# A helical minibinder against a fascin domain protein from Coniochaeta

The binder covers a surface of strands and loops on a fascin domain-containing protein from Coniochaeta, where aromatic and aliphatic side chains lie among charged ones.

Target sequence, possibly one domain of the protein: MVSKTLFSVDPEPEQDDYDDPKANLGSSFWGAGALRDAVPWAGSTYIIVDRAQGRAITMIDGKLSLESDACATGSATWVCIENKGWFGFRNTASGKYMGHDGRKNIIAVKNHHQAWEFFVARPCPDGGYLLLTTHYDMLLKMRVGDDGRSLVAREDGGTVWEFIKV

Starting binder: MDDDDDEDIFDAFLEFLSDEDQEEFFEVQAEFAKKINNVTDDEEFKNLVAEYRERMLALLRRFR

The predicted pose of the binder on its target:
Amino acid sequence: MVSKTLFSVDPEPEQDDYDDPKANLGSSFWGAGALRDAVPWAGSTYIIVDRAQGRAITMIDGKLSLESDACATGSATWVCIENKGWFGFRNTASGKYMGHDGRKNIIAVKNHHQAWEFFVARPCPDGGYLLLTTHYDMLLKMRVGDDGRSLVAREDGGTVWEFIKV
Amino acid sequence: MDDDDDEDIFDAFLEFLSDEDQEEFFEVQAEFAKKINNVTDDEEFKNLVAEYRERMLALLRRFR
Repeated sequence: MVSKTLFSVDPEPEQDDYDDPKANLGSSFWGAGALRDAVPWAGSTYIIVDRAQGRAITMIDGKLSLESDACATGSATWVCIENKGWFGFRNTASGKYMGHDGRKNIIAVKNHHQAWEFFVARPCPDGGYLLLTTHYDMLLKMRVGDDGRSLVAREDGGTVWEFIKV
Repeated sequence: MDDDDDEDIFDAFLEFLSDEDQEEFFEVQAEFAKKINNVTDDEEFKNLVAEYRERMLALLRRFR
């Protein structure tokens, strides 16, 4: 019976309670203002996060690991480069390129960007990217290993990755 | 350094190829990357991967 038909409930824009994925990036894992749906482009630097767990690809003591609490600079930040049509991701702290070891493990031990450090970012229909690397005639998808902390390259089951521009 | 035995095999594969075949190997890879970079359609993706794979297999057979 009582109908409060018109509250001028125009919430102030500063409340930022939107669930819009394009705008809601500052409240999750990486601080206010970060954009998690960045498109990787050469010349920019990114934190690369698995969608499901929100953990960043991080270099710790010469090894790659998925970490929830990545350092603000240097260990979880990757410069995207482009060489002959292929992306590369160089760690800002170590200077090493992400790649694989020919045994389906993802590593970052080389100072060069050659075939085993070539990547392509394929957009997923529901957002995010598959990261693909080459091994001879195969395309392998980067994914979280069965231990939940390592990175592996497999023909199937690729993890959905999201980019935060820094 | 002993933990890159698979990389040594890959380097030997590349060095076995003639200069022209090495250039083709990387050109095939570069063409594929340019085509696949923005592809969201599954059938187009599969077709591009199949083309890439066939060209790379032809080069791999020469390694023998």

Every structure and outcome here is a prediction from modelling, not a measurement.

The binder has 64 residues, and all higher residue numbers below belong to the target. Initially, helix 1 meets W116 and Y136, helix 2 crosses W86, and helix 3 runs from R122 to D137. Each variant is compared with the template, the best design so far.

## 1. F13→D + N37→I

With F13→D + N37→I, the modelled interface is essentially unchanged. Position 13 in helix 1 only grazes Y136 either way, and position 37 in helix 2 stays marginal near A121. The binder shifts without net benefit, so the starting design remains the template.

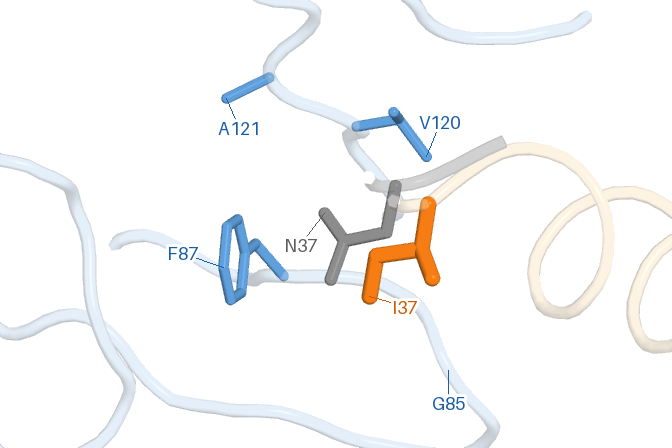
N37→I, with the old side chain in gray, the new in orange, and target G85, F87, V120 and A121 in blue. In every panel, a dashed line is a polar contact in that particular model; the description keeps to bonds found in a majority of the models.

## 2. V39→T + R53→K

V39→T + R53→K improves the modelled interface greatly. In the loop after helix 2, T39 makes a backbone hydrogen bond to R122, which valine hardly reached. In helix 3, K53 still rests against D137 but lacks arginine's salt bridge. Better loop seating may explain the gain, though neither mutation is isolated. Both carry forward.

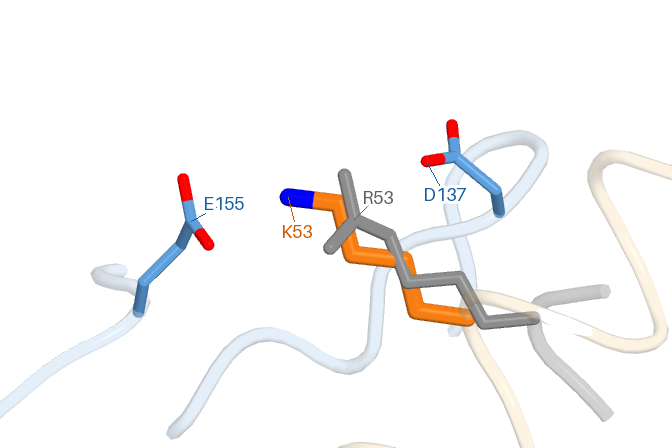
R53→K beside target D137 and E155.

## 3. F26→L + A30→G

After F26→L + A30→G, the modelled interface deteriorates sharply, and the binder cannot be placed reliably. In the template, F26 lies against K84 and F118, while A30 skims the target. Leucine removes the aromatic face and glycine may loosen helix 2; either could contribute.

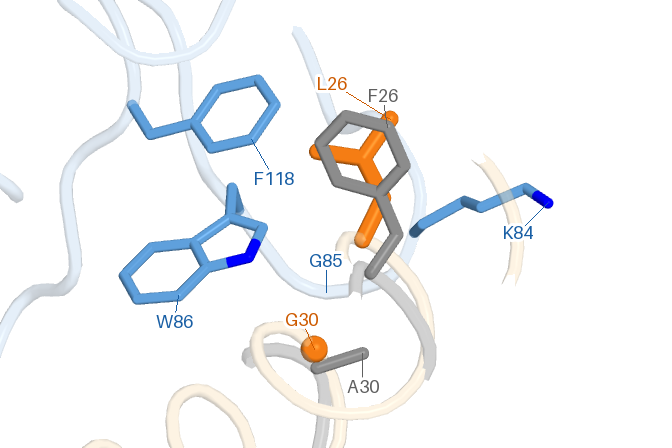
F26→L + A30→G with target K84, G85, W86 and F118.

## 4. F10→L + K53→Y

F10→L + K53→Y makes the modelled interface deteriorate severely, leaving no dependable binding geometry. Leucine may fit W116 and Y136 less well than the F10 ring does, while tyrosine removes a positive charge beside D137.

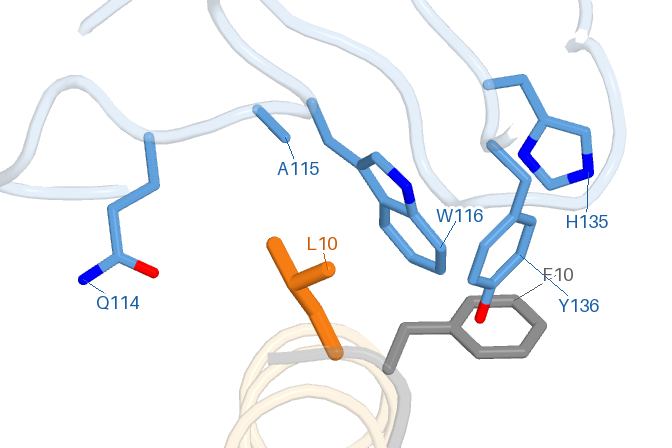
F10→L near target A115, W116 and Y136.

## 5. D6→L + K53→H

With D6→L + K53→H, the modelled interface deteriorates markedly. Position 6, in the N-terminal loop, loses its faint contact with R103 and W116. H53 hydrogen-bonds to both the side chain and backbone of D137, so the contacts do not readily explain the decline.

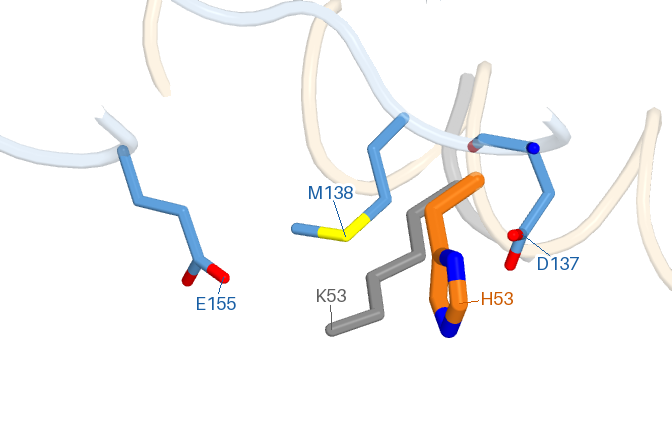
K53→H with target D137, M138 and E155.

## 6. F26→S + Y52→R

F26→S + Y52→R brings a large deterioration in the modelled interface. The small serine loses F118 and scarcely reaches K84. In helix 3, R52 keeps L139 and bonds to the Y136 backbone, but gives up tyrosine's packing against D137 and M138. The binder shifts, plausibly for want of these rings.

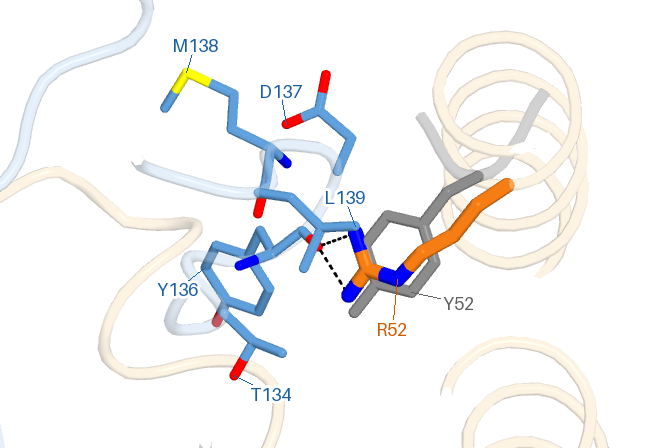
Y52→R among target Y136, D137, M138 and L139.

## 7. D42→I + F45→V

Under D42→I + F45→V, the modelled interface deteriorates steeply, and no trustworthy placement emerges. Early in the template's helix 3, D42 forms a salt bridge with R122, and F45 nestles among R122, L130, L132 and K141. Removing the charge while shrinking the hydrophobic side chain probably undermines this patch.

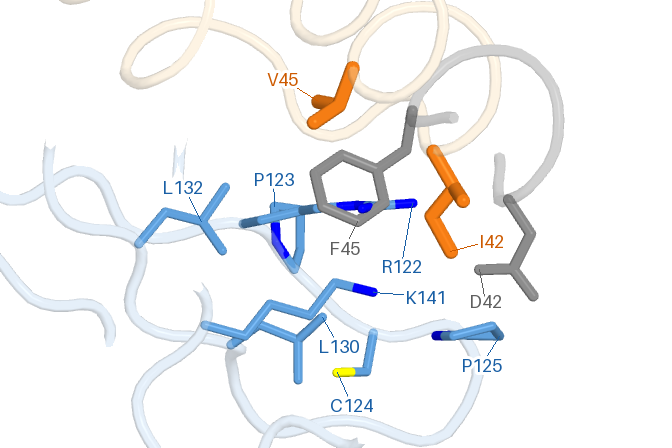
D42→I + F45→V with target R122, P125, L130, L132 and K141.

## 8. D11→Q + A30→K

With D11→Q + A30→K, the modelled interface improves. Both positions go from glancing contact to packing: Q11 in helix 1 against Q114, and K30 against K84 and G85, presumably helped by longer side chains. Elsewhere, E7 bonds to the W116 backbone and K53 pairs with E155. This variant becomes the template.

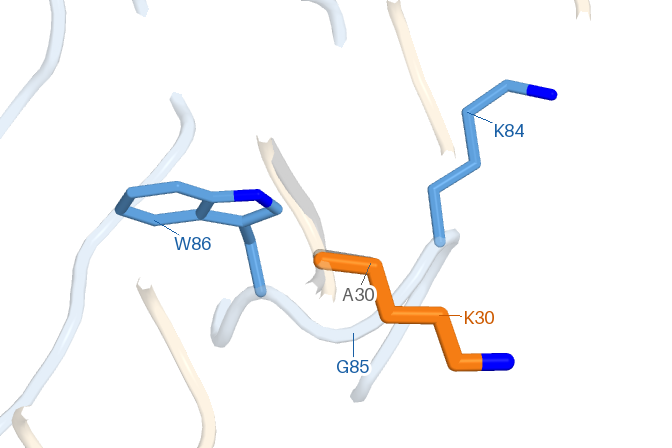
A30→K beside target K84, G85 and W86.

## 9. Q29→E + D41→N

Q29→E + D41→N causes the modelled interface to deteriorate. Loop position 41 keeps its backbone bond to R122. E29 in helix 2 still lies on W86 and adds a backbone bond, but a charge may be costly against that aromatic surface. The K30–G85 contact and K53–E155 salt bridge also disappear.

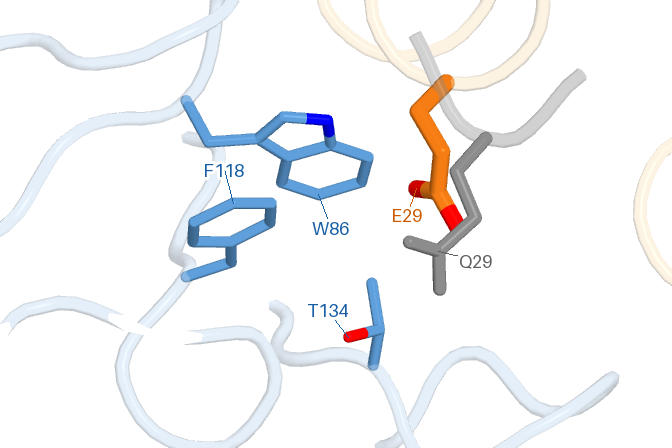
Q29→E with target W86, F118 and T134.

## 10. D6→W + Y52→W

For D6→W + Y52→W, the modelled interface deteriorates substantially. W6 retains W116 but forfeits the salt bridge that D6 makes with R103 in this template. W52 adds packing against T134, yet helix 1 loses the E7–W116 hydrogen bond and Q11–Q114 contact. Extra bulk apparently does not compensate.

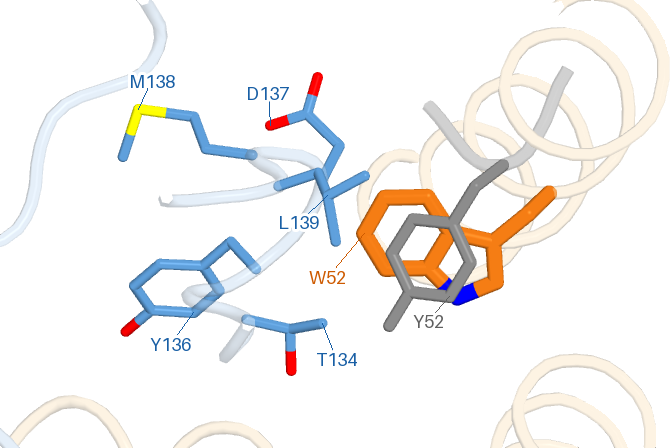
Y52→W among target T134, D137, M138 and L139.

## 11. F13→K + Q29→M

F13→K + Q29→M improves the modelled interface. Position 13 has no lasting target contact before or after. M29 extends glutamine's packing from W86 to F118 and T134, and its backbone bonds to W86. A flexible, nonpolar chain plausibly suits this aromatic patch, although K13 may help indirectly. Nearby, I36 and V49 gain L139, and Y52 bonds to T134. Both mutations enter the template.

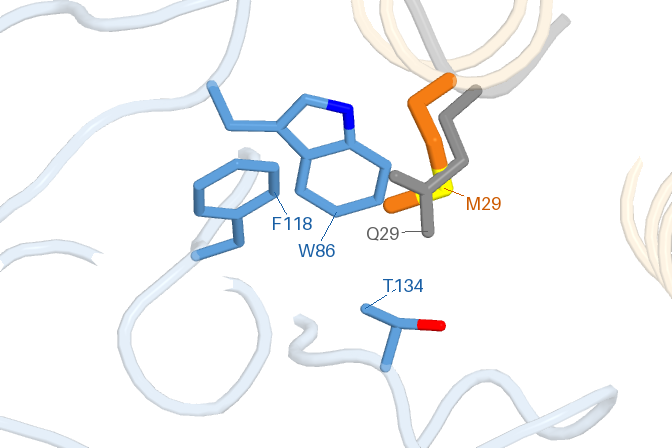
Q29→M against target W86, F118 and T134.

## 12. D2→E + V49→I

With D2→E + V49→I, the modelled interface holds about level. Neither acid at position 2 engages the target steadily. In helix 3, I49 only brushes L139, where valine packed, suggesting some tolerance here. The template stays.

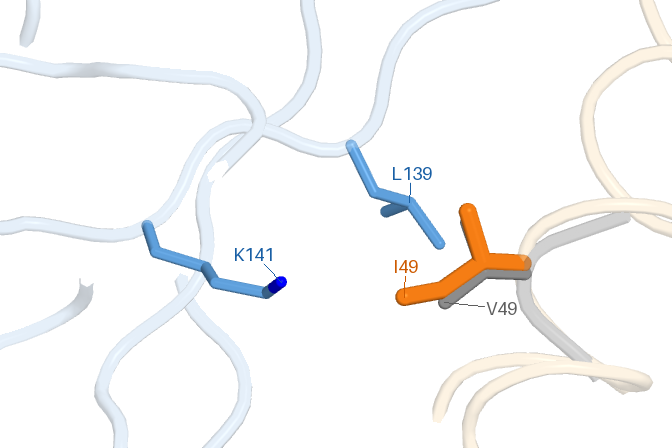
V49→I near target L139 and K141.

## 13. F10→T + F45→L

Following F10→T + F45→L, the modelled interface deteriorates heavily. T10 loses A115 and W116 and hardly reaches Y136, while neighbouring E7 loses its bonds to K110, H112 and W116. L45 keeps only R122 from phenylalanine's contacts. Both patches thin out, so this variant alone cannot separate the causes.

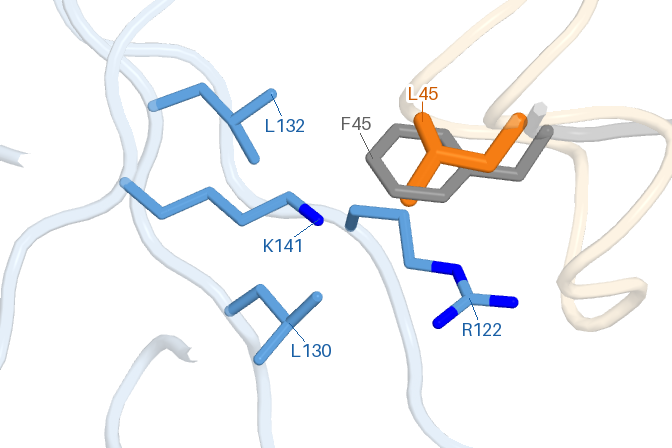
F45→L with target R122, L130, L132 and K141.

## 14. D4→Y + F26→Y

D4→Y + F26→Y leaves the modelled interface much as it was. Position 4, in the N-terminal loop, makes no stable contact either way. Y26 lies against K84 and F118 as phenylalanine does, consistent with the ring being the useful feature. Neither mutation is kept.

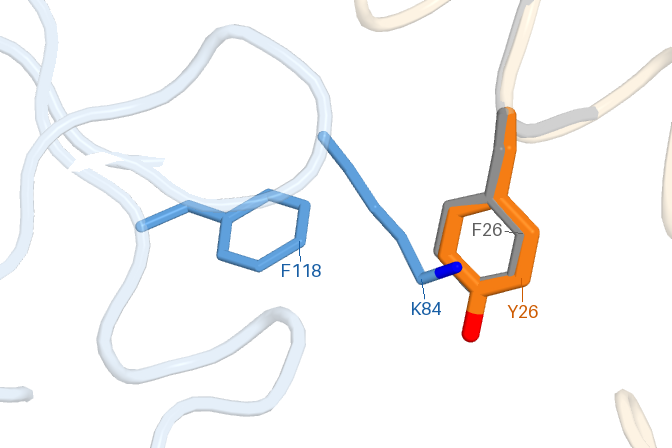
F26→Y beside target K84 and F118.

## 15. F45→L + M56→R

With F45→L + M56→R, the modelled interface deteriorates drastically, and the binder's position becomes uncertain. Helix 3 loses both the ring facing L130 and L132 and the methionine resting on D137. There are no reliable new contacts to interpret.

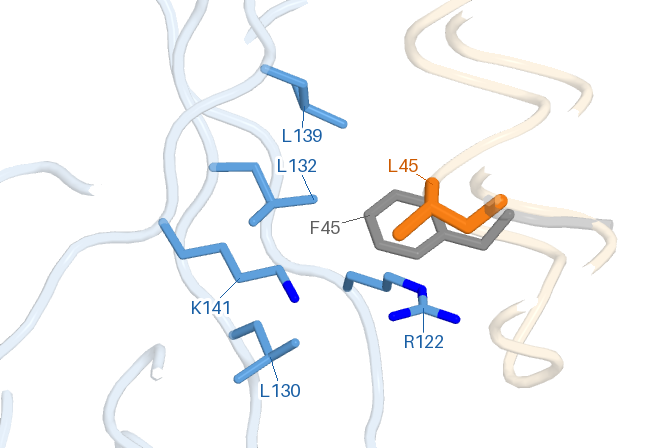
F45→L among target R122, L130, L132, L139 and K141.

## 16. D4→Y + M56→R

D4→Y + M56→R produces a major deterioration in the modelled interface. Y4 remains unengaged. R56 lies against Y136 and D137 and bonds to the Y136 backbone, but E7 loses its hydrogen bonds to H112 and W116. Since variant 14 tolerates Y4, arginine is the likelier cause, perhaps unsettling helix 1 despite complementing the charge of D137.

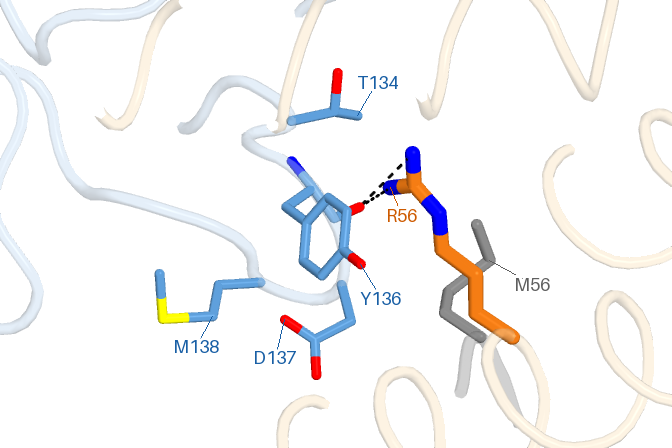
M56→R near target T134, Y136, D137 and M138.

## 17. D4→Y + F45→L

With D4→Y + F45→L, the modelled interface changes little, and the template stands. Y4 again finds no steady partner, and L45 packs only against R122. Leucine thus appears adequate at position 45, pointing to T10 and R56 as the main liabilities in variants 13 and 15.

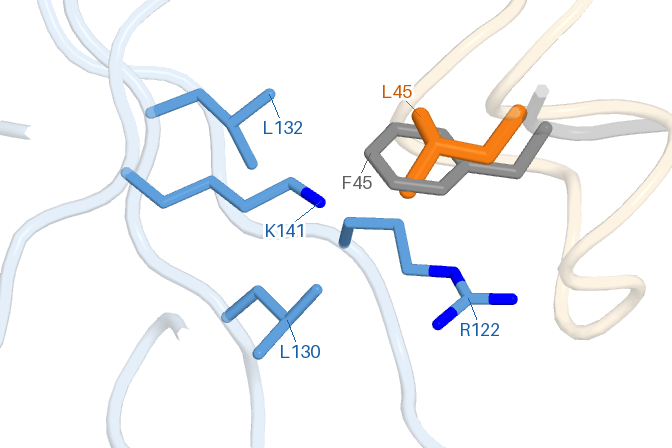
F45→L beside target R122, L130, L132 and K141.

## The resulting design

Variant 11 is the best overall, with a modelled interface greatly improved over the start and confidently predicted. It carries D11→Q + F13→K + Q29→M + A30→K + V39→T + R53→K.

Final sequence: MDDDDDEDIFQAKLEFLSDEDQEEFFEVMKEFAKKINNTTDDEEFKNLVAEYKERMLALLRRFR

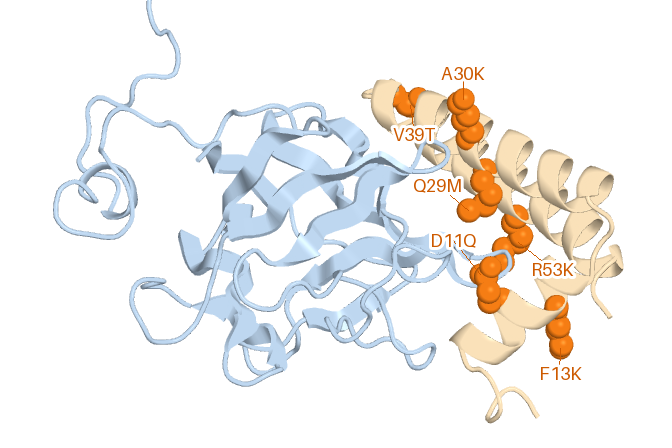
The final complex, with the target in pale blue, the binder in pale orange, and side chains that differ from the start as orange spheres.

## What this target wants

Because mutations come in pairs, single-position preferences are inferences. On helix 1, the predictions favor aromatic F10 against A115, W116 and Y136, with E7 bonding to K110, H112 and the W116 backbone, and Q11 reaching Q114. On helix 2, they favor phenylalanine or tyrosine at 26, nonpolar methionine at 29 over W86 and F118, and lysine at 30 along K84.

Around target R122, the preferred models use the backbone of binder residues 39 to 41, an acid at 42, and phenylalanine or leucine at 45. Farther along helix 3, they retain Y52 against T134 and L139, with K53 and M56 beside D137.

The predictions argue against smaller, nonaromatic residues at 10 and 26, glutamate at 29 and arginine at 56. Variants that replace D6, Y52 or K53, or combine I42 with V45, also fare poorly, in some cases despite added hydrogen bonds or packing.